Reshaping an antibody interface against ComN

The starting design is an antibody Fv that sits with its heavy chain against ComN, a post-transcriptional regulator from Bacillus subtilis. All structures and binding outcomes here are computed predictions, not laboratory measurements.

Target sequence: MEKHPADLYKDHVRPFLYSKLEEFKILGYDDVELESLWSYLTDKKWKKKTELSIYELASDILSVKIGEFMNYATVESFKTSNWLGSEEGQEALEELLR

Starting design: VH: EVQLVESGGGLVQPGGSLRLSCAASGFLFVIYRMNWVRQAPGKGLEWVSWISAFDGRTYYADSVKGRFTISRDNAKNSLSLQMNSLRDEDTAVYYCARRGQGPRGNGMDVWGQGTTVTVSS VL: DIQMTQSPSSVSASVGDRVTITCRASQGISNSLAWYQQKPGKAPKFLIYAASKLHSGVPSRFSGSGSGTDFTLTISSLQPEDFATYYCLQQYNPPLTFGGGTKVEIK

Numbering runs sequentially along each chain. Heavy-chain Arg33, Arg57 and Arg99 form salt bridges with an acidic target loop carrying Asp30, Asp31 and Glu33. Heavy-chain Val30, Ile31 and Phe54 lie against the target's helical stretch from Met70 to Phe78. Each step alters the template, the best design so far, which is initially this Fv.

Problem 1. Heavy-chain Gln101, in CDR-H3, rests against target Tyr29. What does Q101L do?

Solution. Predicted binding is reduced, and the change is dropped. The variant cannot be placed reliably, so its contacts offer no explanation, though the polar amide may suit this loop better than a hydrocarbon.

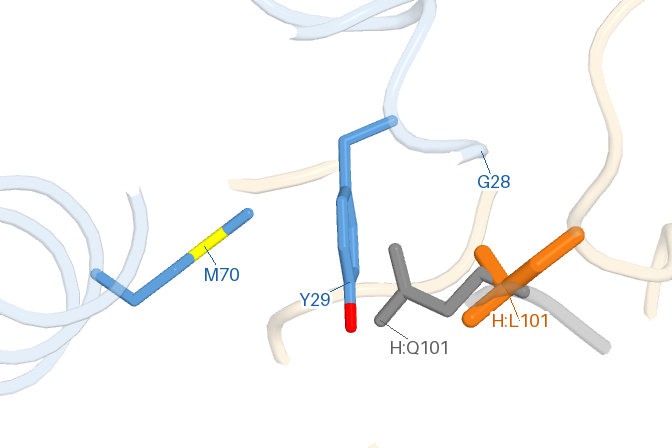
Heavy-chain Q101L, with the old side chain gray, the new one orange, and target Gly28, Tyr29 and Met70 blue. Throughout, dashed lines are the polar contacts of just the one model drawn; the discussion ignores those that don't recur across predictions.

Problem 2. Heavy-chain Arg33, in CDR-H1, pairs with target Asp30 and Asp31, while Asn106, in CDR-H3, touches target Gly28. How does R33H+N106S fare?

Solution. It is a far poorer predicted binder, with no dependable pose, and the template stands. Lost salt bridges are a plausible cause, but this step cannot separate the changes.

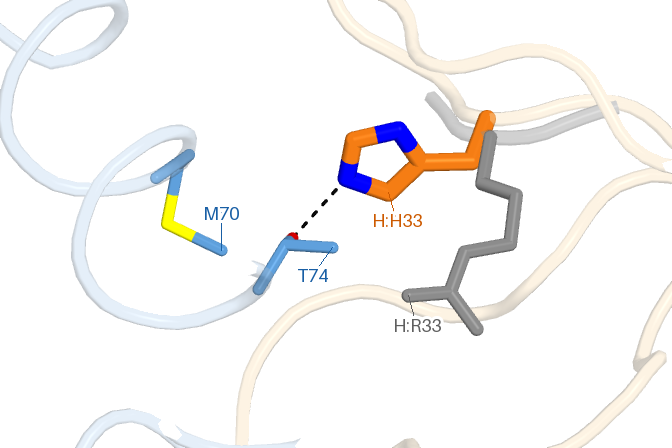
Heavy-chain R33H in overlay, with target Met70 and Thr74.

Problem 3. Heavy-chain Leu28, in CDR-H1, contacts target Ala92 and Leu96, and Arg57, in CDR-H2, forms a salt bridge with target Glu33. What follows from L28P+R57S?

Solution. Predicted binding is essentially unchanged, so neither change is kept. Pro28 meets target Trp83 and Ala92, while Ser57 only grazes target Glu33. That salt bridge seems dispensable, although new contacts elsewhere may compensate.

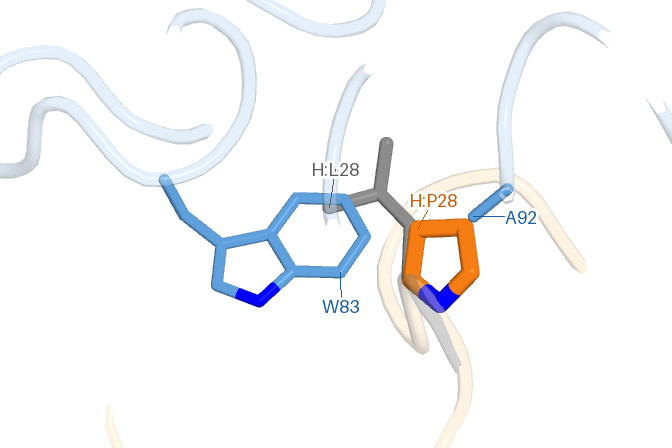
Heavy-chain L28P in overlay, with target Trp83 and Ala92.

Problem 4. Heavy-chain Arg33 and Arg57 together engage target Asp30, Asp31 and Glu33. What happens with R33W+R57Y?

Solution. The predicted effect is strongly negative, and the pair is discarded. No trustworthy pose emerges. Neutral aromatic rings probably cannot replace positive charge against this acidic loop.

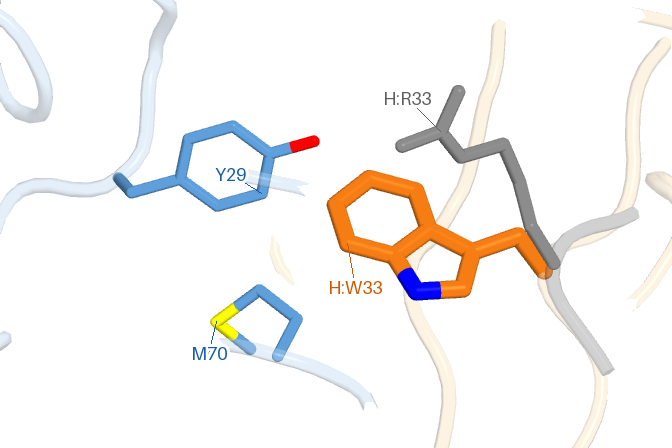
Heavy-chain R33W in overlay, with target Tyr29 and Met70.

Problem 5. In CDR-H2, heavy-chain Phe54 lies against target Met70, Ala73 and Thr74, while Asp55 brushes target Glu33 and Ser36. What comes of F54V+D55L?

Solution. The pair is predicted to be very damaging and is dropped. Its placement is uncertain. Valine may be too small to cover the ring's patch, though the new leucine could also contribute.

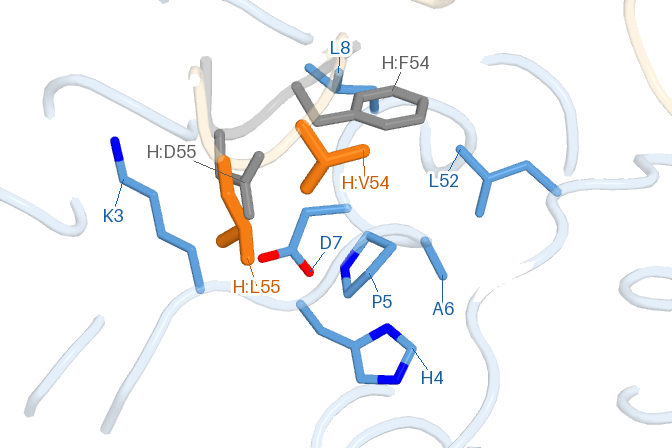
Heavy-chain F54V+D55L in overlay, with target Lys3 through Leu8 and Leu52.

Problem 6. Heavy-chain Arg33 bridges to target Asp30 and Asp31. What does R33H do alone?

Solution. Predicted binding falls sharply, no pose is reliable, and arginine stays. This change is thus enough for a loss like that in step 2, probably because histidine is shorter and mostly uncharged.

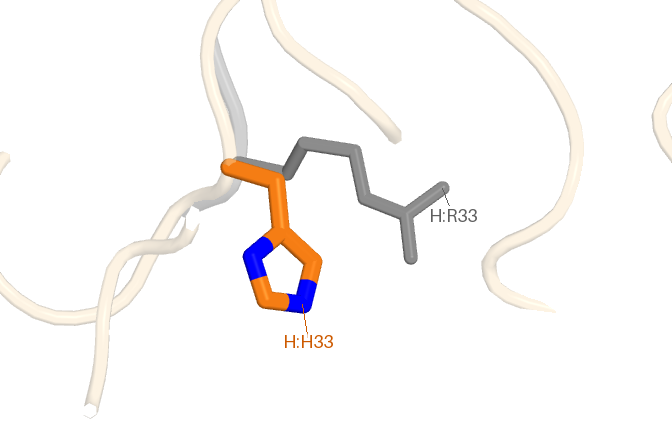
Heavy-chain R33H, with the old binder laid onto the new pose.

Problem 7. Heavy-chain Asn106 sits against target Gly28. How does N106H compare?

Solution. It gives a poorer predicted binder and is set aside. With the pose in doubt, the cause is unclear; a ring may fit awkwardly so near the target backbone.

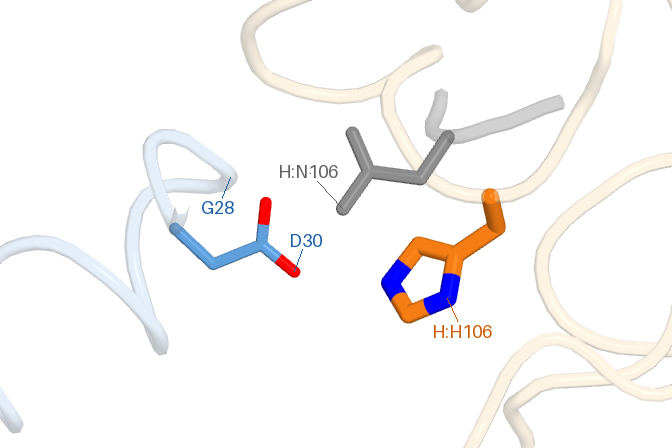
Heavy-chain N106H with target Gly28 and Asp30.

Problem 8. Heavy-chain Leu28 touches target Ala92 and Leu96, and Gln101 touches target Tyr29. What is the effect of L28Y+Q101V?

Solution. The pair is predicted to be harmful, and the template remains. There is no firm pose. The result echoes the loss of glutamine in step 1, but the tyrosine may share responsibility.

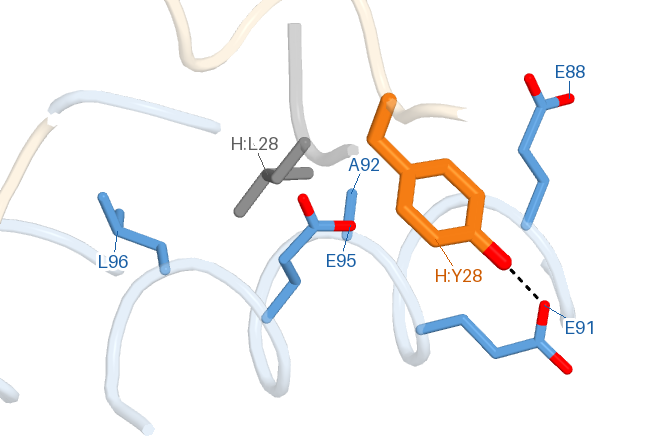
Heavy-chain L28Y with target Glu88, Glu91, Ala92, Glu95 and Leu96.

Problem 9. Heavy-chain Asp55 scarcely reaches target Glu33 and Ser36. What does D55E do?

Solution. Predicted binding is improved, and D55E enters the template. Glu55 only skims target Ser77, and heavy-chain Phe54 loses contact with target Thr74. The same charge now has a longer reach, but the contacts do not explain the gain.

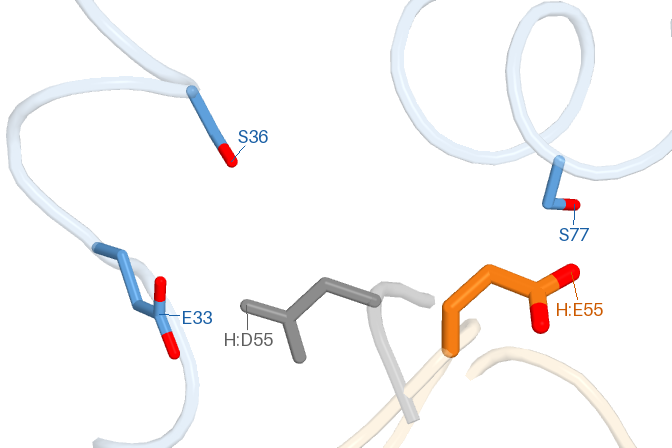
Heavy-chain D55E with target Glu33, Ser36 and Ser77.

Problem 10. Heavy-chain Phe54 now leans on target Met70 and Ala73. How does F54N fare?

Solution. It is predicted to be highly damaging, so phenylalanine stays. The variant has no convincing placement. Together with step 5, this suggests that the patch needs a large hydrophobic side chain.

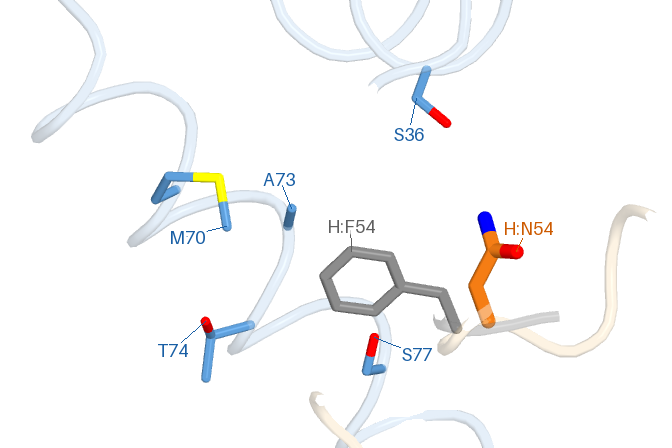
Heavy-chain F54N with target Ser36, Met70, Ala73, Thr74 and Ser77.

Problem 11. Heavy-chain Leu28 contacts target Trp83, Ala92 and Leu96, while Gly105, in CDR-H3, has no consistent partner. What follows from L28P+G105H?

Solution. This is a better predicted binder and becomes the template. The pose shifts: Pro28 meets target Thr74, His105 grazes target Gly28, and heavy-chain Phe54 gains target Asp31 and Val32. Contacts with target Phe78 are lost, as is a hydrogen bond from heavy-chain Asn106 to target Gly28. Proline may stiffen CDR-H1, but neither change can be credited alone.

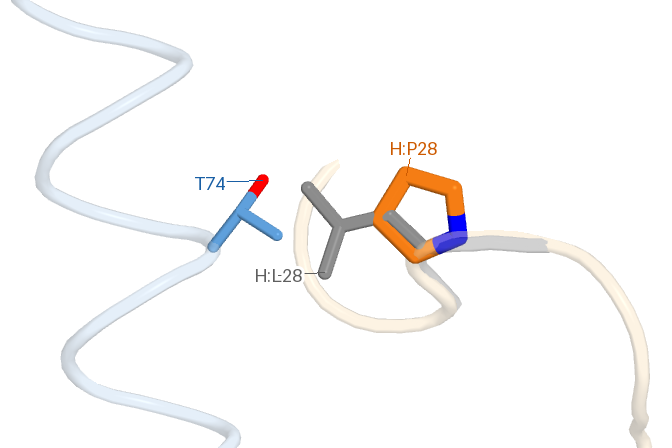
Heavy-chain L28P in overlay, with target Thr74.

Problem 12. Heavy-chain Arg57 forms a salt bridge with target Glu33. What happens with R57K?

Solution. The change is predicted to be harmless, without enough gain to keep. Lysine preserves the bridge, as its positive charge would suggest.

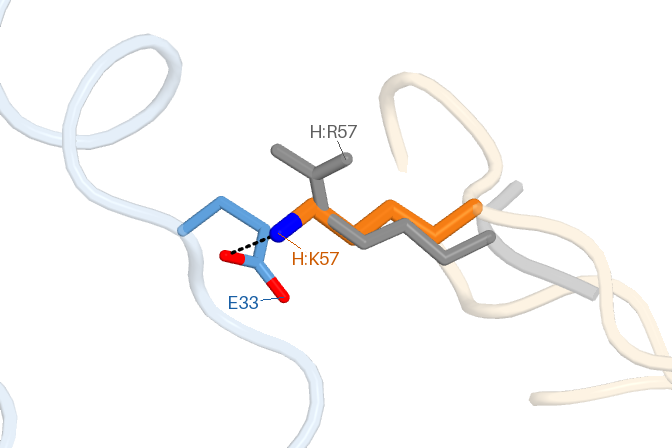
Heavy-chain R57K with target Glu33.

Problem 13. What if R57N instead replaces that heavy-chain partner of target Glu33 with a neutral amide?

Solution. Predicted binding is about the same, and the template keeps arginine. Asn57 hydrogen-bonds to target Glu33, so charge appears optional here.

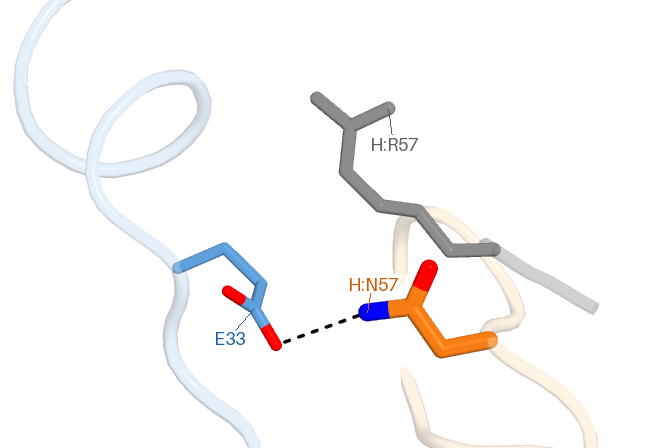
Heavy-chain R57N with target Glu33.

Problem 14. Heavy-chain Pro28 touches target Thr74, and Glu55 now hydrogen-bonds to the side chain and backbone of target Ser36. What does the reversion P28L+E55D do?

Solution. Predicted binding is greatly reduced, with no settled pose, and the reversion is rejected. Heavy-chain His105 evidently cannot sustain the gains alone. Proline's rigidity, glutamate's reach or both probably matter.

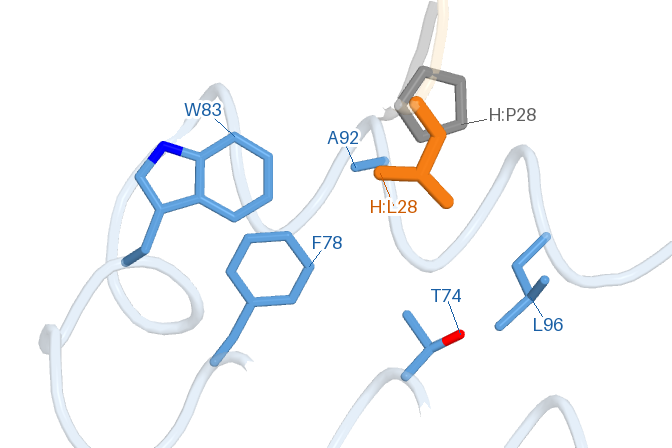
Heavy-chain P28L in overlay, with target Thr74, Phe78, Trp83, Ala92 and Leu96.

Problem 15. Heavy-chain Ser52, in CDR-H2, rests on target Asp31, and Glu55 hydrogen-bonds to target Ser36. How does S52R+E55N compare?

Solution. The pair is predicted to be tolerated, leaving the template as it is. Arg52 forms salt bridges with target Asp31 and Glu33, but Asn55 finds no steady partner and heavy-chain Arg57 loses its bridge. Gains and losses may cancel.

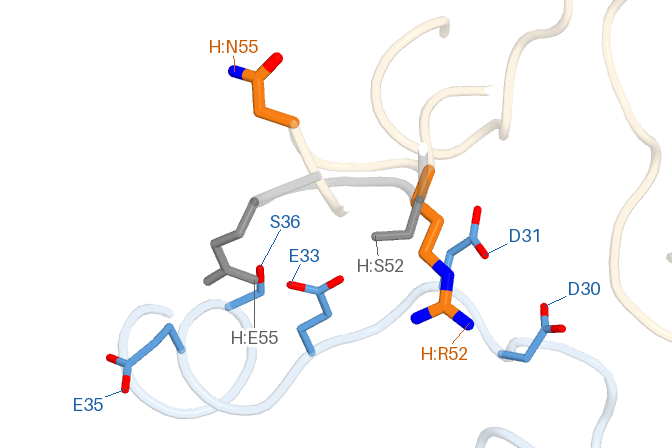
Heavy-chain S52R+E55N with target Asp30, Asp31, Glu33, Glu35 and Ser36.

Problem 16. Heavy-chain Arg99, in CDR-H3, pairs with target Asp30. What comes of R99K?

Solution. The result is a much poorer predicted binder of uncertain placement, and arginine is retained. Charge alone seems insufficient here; arginine's length and flat, hydrogen-bonding guanidinium group may be needed.

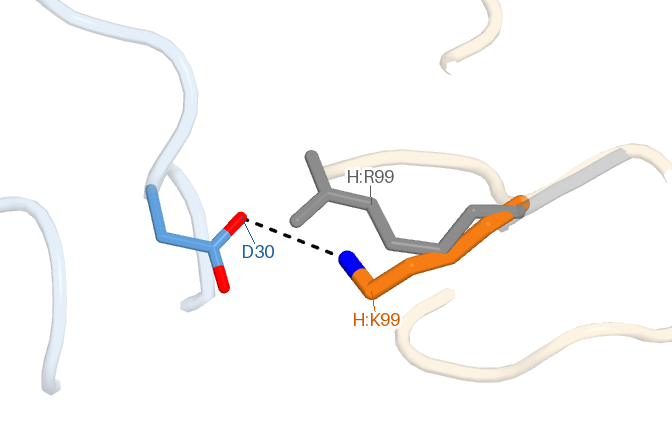
Heavy-chain R99K in overlay, with target Asp30.

Problem 17. Heavy-chain Val30, in CDR-H1, lies against target Ser77. What does V30G do?

Solution. The change is predicted to be advantageous and is kept. Gly30 makes a backbone hydrogen bond to target Ser77, while heavy-chain Pro28, Ile31 and Phe54 gain target Phe78, Ala73 and Ser36, respectively. Removing the side chain probably lets the loop settle closer to the helix.

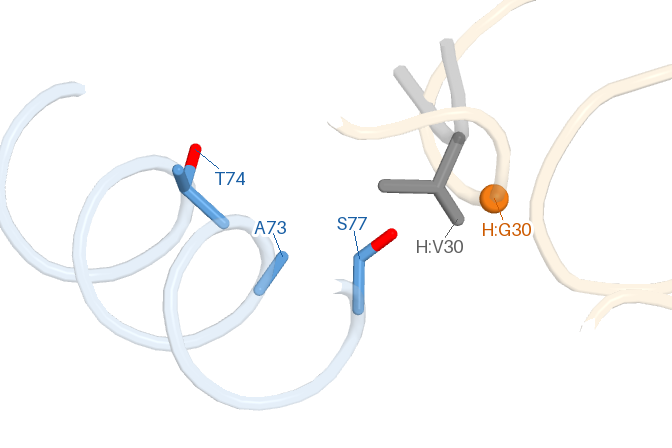
Heavy-chain V30G with target Ala73, Thr74 and Ser77.

The best design carries heavy-chain L28P+V30G+D55E+G105H and no light-chain changes. It is a far better predicted binder than the start, with moderate confidence in its modelled interface.

Final design: VH: EVQLVESGGGLVQPGGSLRLSCAASGFPFGIYRMNWVRQAPGKGLEWVSWISAFEGRTYYADSVKGRFTISRDNAKNSLSLQMNSLRDEDTAVYYCARRGQGPRHNGMDVWGQGTTVTVSS VL: DIQMTQSPSSVSASVGDRVTITCRASQGISNSLAWYQQKPGKAPKFLIYAASKLHSGVPSRFSGSGSGTDFTLTISSLQPEDFATYYCLQQYNPPLTFGGGTKVEIK

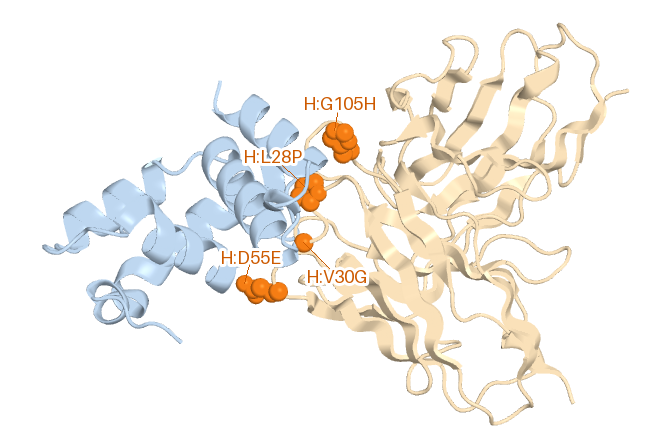
The whole final complex, with the target pale blue, the binder pale orange and side chains that differ from the start as orange spheres.

Against ComN, the predictions favor arginines at heavy-chain positions 33 and 99, facing target Asp30 and Asp31, and a large hydrophobic ring at 54, between the acidic loop and target Phe69, Met70 and Ala73. They also favor glutamate at heavy-chain 55, which ends up hydrogen-bonded to the backbone of target Glu35 and Ser36 despite the like charge of nearby Glu33. Along the helix, they favor heavy-chain Gly30 with Pro28, although proline's gain appears only alongside His105. Heavy-chain position 57 accepts lysine or asparagine.

The changes to avoid, by these predictions, are taking the charge from heavy-chain Arg33, substituting even lysine for Arg99, making Phe54 small or polar, making Gln101 aliphatic, and putting histidine in place of Asn106.